# An antibody Fv against a DUF4428 domain-containing protein

The target is a DUF4428 domain-containing protein from Secundilactobacillus collinoides.

Target sequence: MAFCPIDRTRIGVLSFWKVKDGVICNTCGRKIGLIHGIDDAEEIARSYTVDELKELVSNHQQVSRKHAKVQYS

Starting Fv, numbered sequentially along each chain: VH: EVQLQQSGPELVKPGASVKISCKASGYTFTKNIMNWVKQSHGKNLEWIGLIYPDNGYTRYNQKFKGKATLTVDKSSRTAYMELLSLTSEDSAVYYCARVKFPGGAMDVWGAGTTVTVSS VL: DIQMTQTTSSLSASLGDRVTISCRASQDIDFNLHWYQQKPDGTVNLLIFYADFLQSGVPSRFSGSGSGTDYSLTISNLEQEDIATYFCQQIDDDLITFGGGTKLEIK

Computed backbone of the complex, before any changes:
């Protein structure tokens, strides 16, 4: 039985988010603006760590697309 | 285009079993989730369960544990539901429906398979 | 288990009308609510997902609203093709539950 590392609720098999280094519950995803199938939410979720998402939830902030690293030649 | 083609109507006797099929096309079968829904008397919809075609993992509504068995054949892109020990209460229309993401909606439905249990 | 209630089992309206179909959950479902249309021939279409997002290809006269335990589907400018039964559906961690449906008829 898996528990959400953010709010400690049980993660069911019907609704969840895969993130960079774990899995979070749907409720926590919704709080930070993740909606399945909308605005590349699945790709955006996988770009965040659990610790980053804890901070977003705590601060009532929304996810955003992360910038690619700039290369200098 | 995404399509779910369900097998034809079934007329069966009490105590028998029936296995109905749902053939998927137009999407990657193993990257989506297949759900099954019962509709009784043309009205009430009840979720039976789901299966992840990639690994065969299933989750059932407690009400249908022991009644329904969900399987897939990845090579033919077909999902199956077997109903056991049929009674008149099992007479219904049964739908398969695709879900793209965990927690998402059933965005494509089959046309339904009518199962009639009569003596 | 979460119960989904559609109090109105049937509804009659005229072409061009605006109608609202209600769905109530027995507990807060936090926008995890979808709406489906079942045509008289049995064809089922997704209309609205996560309470208020319009499915691709669905006419903009359909909209969803609500929060917490109370959700609504609104159909503006009713057309003949809108004759159908409308179901709400919730999803939680373990169970999917449907409302009892609301049959819409055009006078």
């Amino acid at each position: 039985m898996a528990f959400c590392p953010i709010d400690r609720t049980r993660i069911g098999v019907l609704s969840f988010w895969k993130v960079k280094d774990g899995v979070i519950c749907n409720t926590c995803g919704r709080k930070i603006g993740l909606i399945h199938g909308i605005d590349d939410a699945e790709e955006i979720a996988r770009s965040y760590t659990v610790d980053e998402l804890k901070e977003l939830v705590s601060n009532h902030q929304q996810v955003s697309r992360k910038h690619a690293k700039v290369q200098y030649s | 285009e995404v399509q779910l083609q369900q097998s034809g109507p079934e007329l069966v006797k009490p105590g028998a079993s029936v296995k109905i099929s749902c053939k998927a096309s137009g999407y990657t079968f193993t990257k989506n989730i297949m759900n099954w829904v019962k509709q009784s008397h043309g009205k009430n919809l009840e979720w039976i369960g789901l299966i992840y075609p990639d690994n065969g993992y299933t989750r059932y509504n407690q009400k249908f544990k022991g009644k329904a068995t969900l399987t897939v054949d990845k090579s033919s892109r077909t999902a199956y539901m077997e109903l056991l020990s049929l009674t008149s209460e099992d007479s219904a229309v049964y739908y398969c429906a695709r879900v793209k993401f965990p927690g998402g909606a059933m965005d494509v439905w089959g046309a339904g398979t009518t199962v009639t249990v009569s003596s | 288990d979460i119960q989904m209630t559609q109090t109105t089992s049937s509804l009659s309206a005229s072409l061009g009308d605006r109608v609202t179909i209600s769905c109530r959950a027995s507990q807060d479902i936090d926008f995890n609510l979808h709406w489906y249309q079942q045509k008289p021939d049995g064809t089922v279409n997704l209309l609205i997902f996560y309470a208020d997002f319009l499915q691709s290809g669905v006419p903009s006269r359909f909209s969803g609203s609500g929060s917490g335990t109370d959700y609504s589907l609104t159909i503006s400018n009713l057309e003949q093709e809108d004759i159908a039964t409308y179901f709400c559906q919730q999803i939680d961690d373990d169970l999917i539950t449907f409302g009892g449906g609301t049959k819409l008829e055009i006078k």

Every structure and binding outcome here comes from computation, not measurement.

## The CDR3 loops and CDR-L1

Heavy-chain G103 in CDR-H3 shares a backbone hydrogen bond with target L14. What does G103R do?

Prediction: It is expected to reduce affinity relative to the starting design, which remains the baseline. No reliable binding pose emerges; such a close backbone approach may leave no room for arginine.

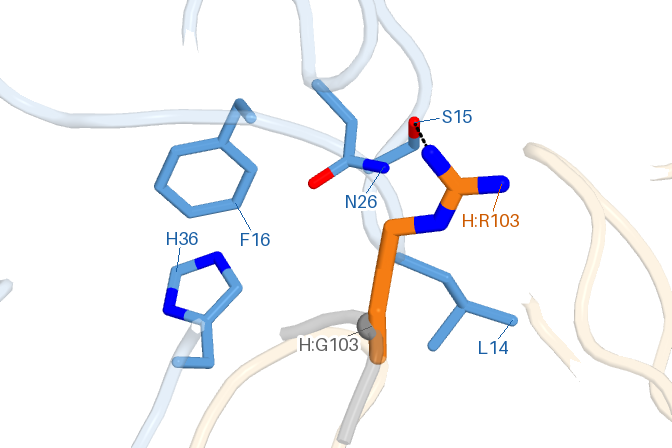
Heavy-chain G103R, with the old residue gray, the new one orange, and target L14, S15, F16, N26 and H36 blue. Throughout, dashed lines are the polar contacts of just the one model drawn; only those that persist from model to model count as bonds in the text.

What about heavy-chain G103P, which puts proline at the same backbone contact with target L14?

Prediction: This variant is also a poorer predicted binder, with an uncertain pose. Proline restricts the backbone and lacks an amide hydrogen to donate. Both results suggest a need for glycine's small size or flexibility.

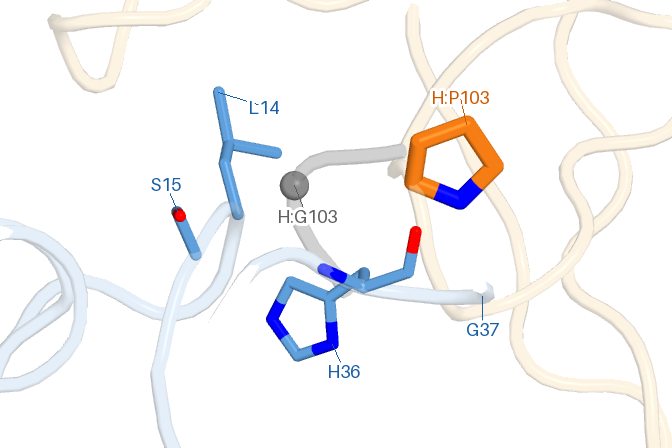
Heavy-chain G103P laid onto the baseline pose, with target L14, S15, H36 and G37.

Light-chain I91 in CDR-L3 rests against target L14. How does I91Y fare?

Prediction: The substitution is predicted to weaken binding. Its contacts cannot be assigned with confidence, but tyrosine may be too bulky here.

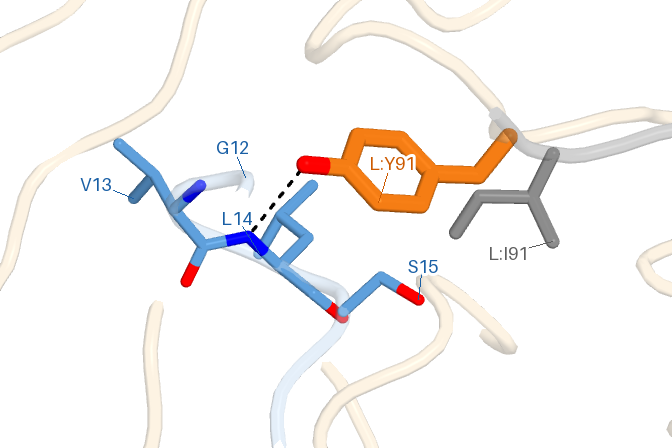
Light-chain I91Y with target G12, V13, L14 and S15.

Light-chain F31 in CDR-L1 lies against R30 in a target helix. What follows from F31H?

Prediction: Expected affinity is about the same, so the baseline keeps F31. Histidine also meets target R30, suggesting that either flat ring can lie along the arginine.

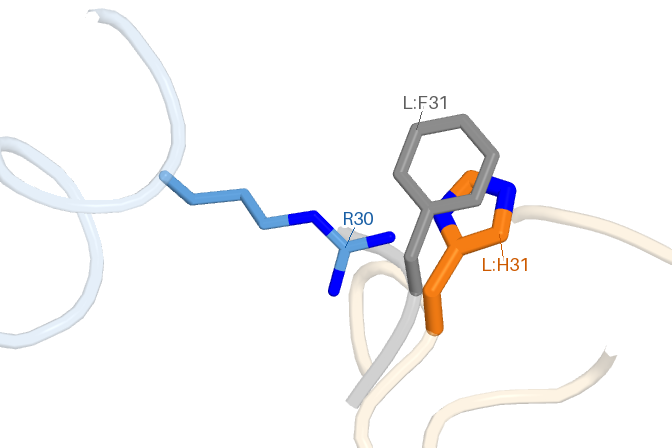
Light-chain F31H with target R30.

Heavy-chain F101 in CDR-H3 touches target H36, G37 and E42. What happens with F101P?

Prediction: Modelled binding is little changed, and the substitution is not kept. Proline touches target F16 instead. Heavy-chain I33 gains contact with target V13 and L14, and heavy-chain V99 with L14, while heavy-chain W47, R59 and G103 lose their contacts. These gains and losses may cancel out.

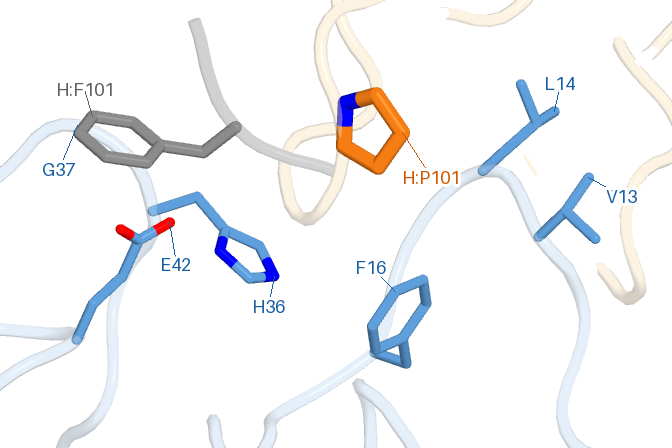
Heavy-chain F101P with target V13, L14, F16, H36, G37 and E42.

## CDR-H2 and the target's V13–L14 loop

Heavy-chain R59 leans on target V13. What is the effect of R59V?

Prediction: It is expected to enhance affinity, and this variant becomes the baseline. Valine touches both target V13 and L14. A compact hydrophobic side chain probably suits this nonpolar pair better than a long, charged one.

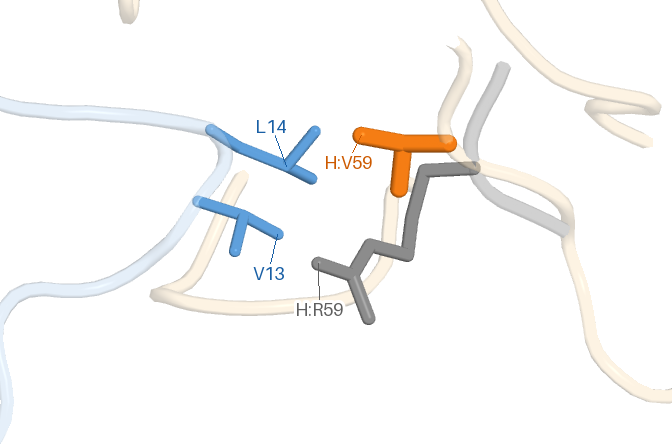
Heavy-chain R59V with target V13 and L14.

Heavy-chain L50 sits against target L14. How does L50I compare?

Prediction: The variant is a comparable predicted binder, so L50 stays. Isoleucine still meets target L14, as seems reasonable for a similarly sized hydrophobe. Heavy-chain Y52 gains a hydrogen bond to the target V13 backbone, without evident benefit.

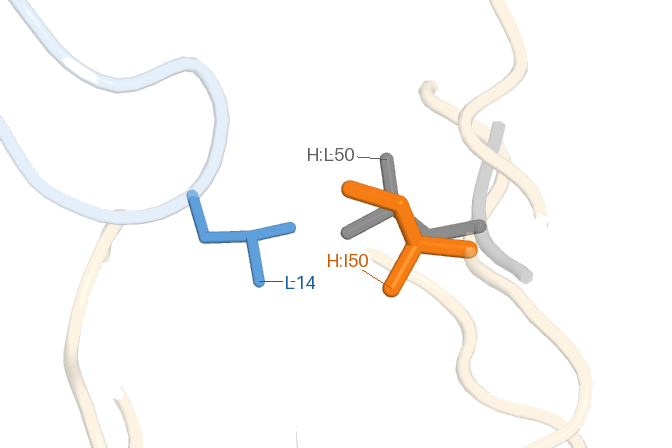
Heavy-chain L50I with target L14.

## CDR-H3 and CDR-L3

What does heavy-chain F101L do, replacing the ring that spans target H36, G37 and E42?

Prediction: It is predicted to weaken binding. Leucine reaches only target E42. It apparently gives up packing without the compensating contacts seen with proline.

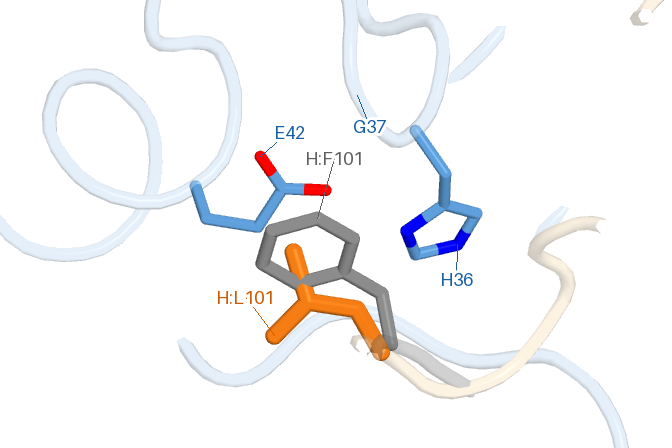
Heavy-chain F101L with target H36, G37 and E42.

Heavy-chain P102 contacts target F16, and its backbone hydrogen-bonds to target H36. What comes of P102E?

Prediction: The result is a poorer predicted binder. Glutamate still touches target F16 and forms a salt bridge with K18, but loses the H36 bond and sits near the negatively charged E42. Heavy-chain V59 also loses contact with target L14. Repulsion and the loss of proline's rigidity may outweigh the salt bridge.

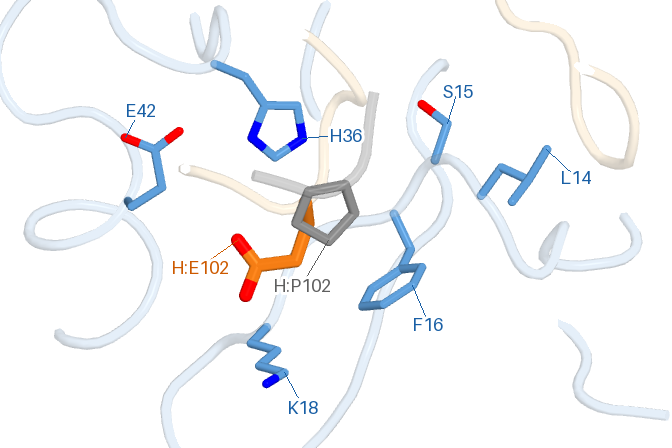
Heavy-chain P102E with target F16, K18, H36 and E42.

Light-chain D94 forms a salt bridge with target R10. How does D94V fare?

Prediction: This substitution is expected to reduce affinity. The pose is uncertain, but valine cannot pair with arginine's charge, a plausible cause.

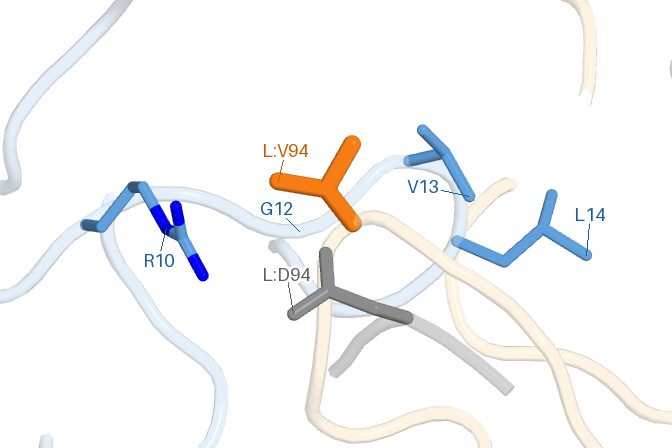
Light-chain D94V with target R10, G12, V13 and L14.

What if heavy-chain P102I places a branched hydrophobe where proline meets target F16 and H36?

Prediction: It is predicted to weaken binding. Isoleucine keeps both interactions and adds contact with target L14, while heavy-chain V59 loses its own contact with L14. Proline's shaping of the loop may matter more than added bulk.

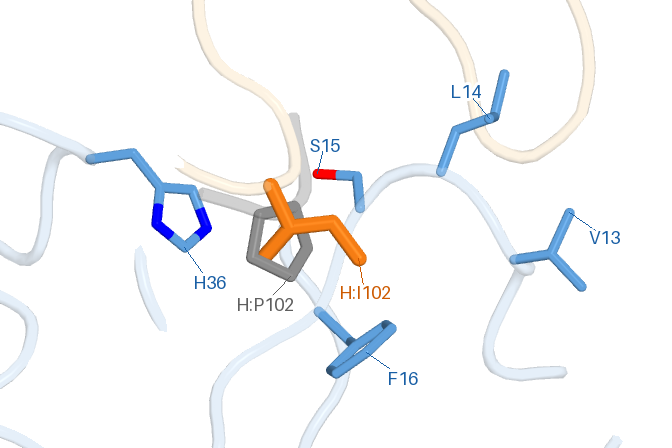
Heavy-chain P102I with target L14, F16 and H36.

With heavy-chain R59V now present, what does light-chain I91Y do in place of the isoleucine touching target L14?

Prediction: Again the variant is a poorer predicted binder. Tyrosine lies against target S15 instead, and heavy-chain V59 also parts from target L14. The larger ring seems to disturb the fit around that leucine.

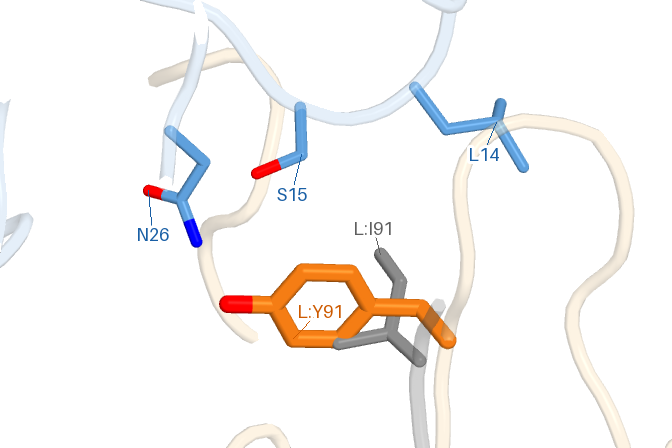
Light-chain I91Y with target L14, S15 and N26.

Heavy-chain P102Q puts a neutral, polar residue at proline's contact with target F16 and H36. What is the result?

Prediction: Glutamine is expected to reduce affinity. Both interactions persist, so the contacts do not explain the drop. All three replacements remove proline's ring, which may hold CDR-H3 in a favorable shape.

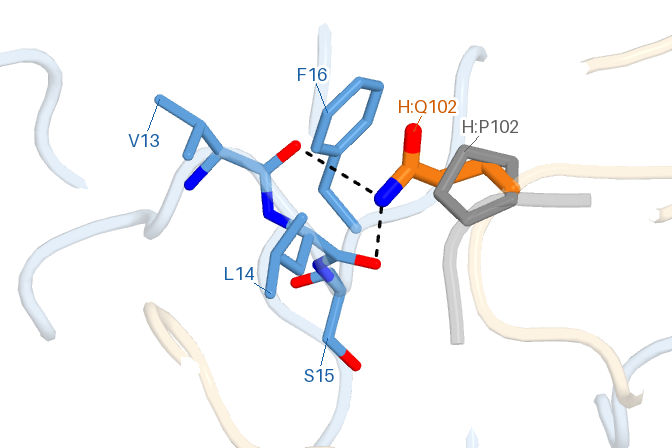
Heavy-chain P102Q with target V13, L14, S15 and F16.

## Around target V13, L14 and I38

In the baseline, heavy-chain Y57 in CDR-H2 only grazes target V13. What does Y57F change?

Prediction: Expected affinity holds steady, and Y57 is retained. Phenylalanine makes no lasting target contact, so the hydroxyl probably contributes little.

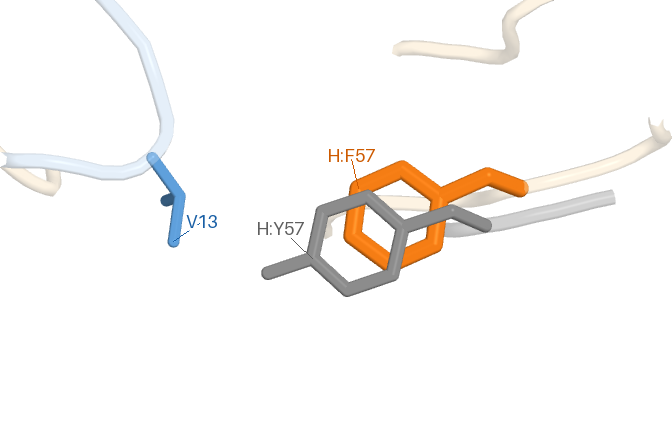
Heavy-chain Y57F with target V13.

Light-chain F49, a framework residue, rests on target I38. How does F49Y compare?

Prediction: It is a similar predicted binder, leaving the baseline unchanged. Tyrosine maintains the contact with target I38, and its hydroxyl appears to add nothing.

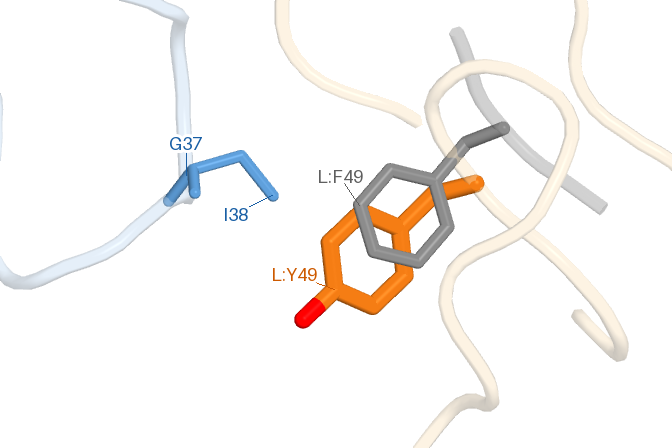
Light-chain F49Y with target G37 and I38.

Light-chain I96 in CDR-L3 makes only marginal contact with target L14. What happens with I96T?

Prediction: It is predicted to strengthen binding and joins heavy-chain R59V in the baseline. Threonine settles against target L14, although heavy-chain L50 and V59 lose contact with that residue. The smaller side chain may let the target loop sit closer to CDR-L3.

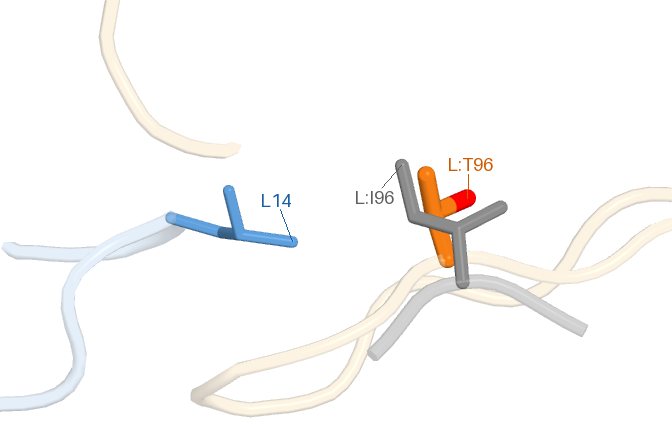
Light-chain I96T with target L14.

What about light-chain F49I, which exchanges the ring on target I38 for a branched aliphatic side chain?

Prediction: This variant is a better predicted binder and becomes the baseline. Isoleucine touches target G37 as well as I38, and heavy-chain L50 regains contact with target L14. The more compact shape likely fits this target loop more closely than either aromatic ring.

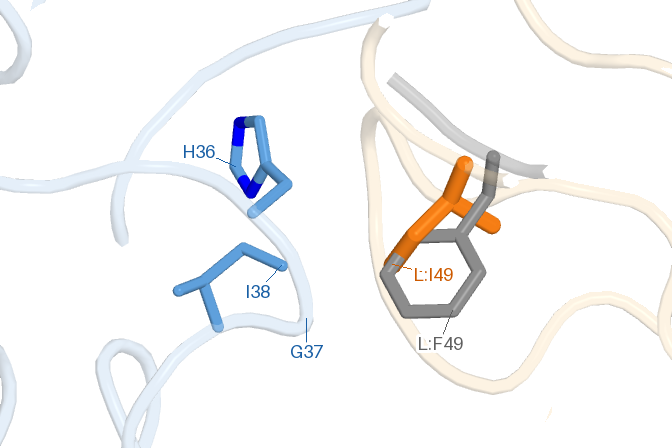
Light-chain F49I with target H36, G37 and I38.

## The whole interface

The best design combines heavy-chain R59V with light-chain F49I/I96T. It is a far better predicted binder than the starting design, and its interface is modelled with confidence.

Final sequence: VH: EVQLQQSGPELVKPGASVKISCKASGYTFTKNIMNWVKQSHGKNLEWIGLIYPDNGYTVYNQKFKGKATLTVDKSSRTAYMELLSLTSEDSAVYYCARVKFPGGAMDVWGAGTTVTVSS VL: DIQMTQTTSSLSASLGDRVTISCRASQDIDFNLHWYQQKPDGTVNLLIIYADFLQSGVPSRFSGSGSGTDYSLTISNLEQEDIATYFCQQIDDDLTTFGGGTKLEIK

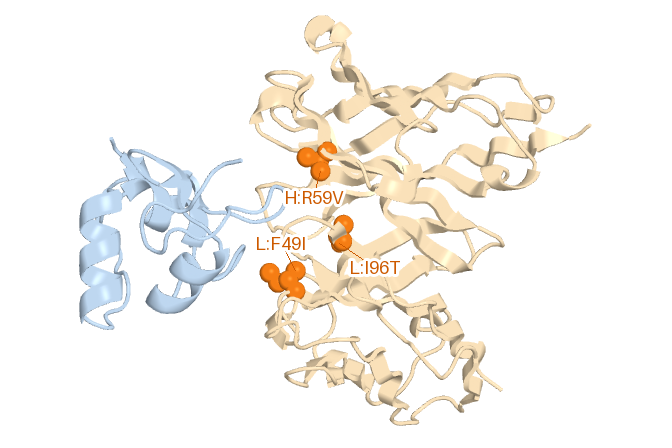
The final complex, with the target pale blue, the binder pale orange, and heavy-chain R59V and light-chain F49I/I96T as orange spheres.

What does this target want from a binder?

The predictions favor a close, largely nonpolar fit around target V13 and L14. Heavy-chain W47 and L50 and light-chain I91 and T96 surround the leucine, while heavy-chain V59 covers the valine. Compact side chains do best at heavy-chain 59 and light-chain 91 and 96. Heavy-chain G103 and light-chain D93 hold the same loop through backbone hydrogen bonds.

Along target I35 to I38, they favor the broad ring of heavy-chain F101, the compact hydrophobe light-chain I49, and the rigid heavy-chain P102, which also meets target F16. Light-chain Y50 and F53 add aromatic packing. Acidic light-chain D94 and D30 pair with target R10 and R30 respectively, though only the D94 pairing is tested by a substitution.

The predictions argue against replacing heavy-chain G103 or P102, shrinking heavy-chain F101 to leucine, putting tyrosine at light-chain 91, or exchanging light-chain D94 for a nonpolar residue.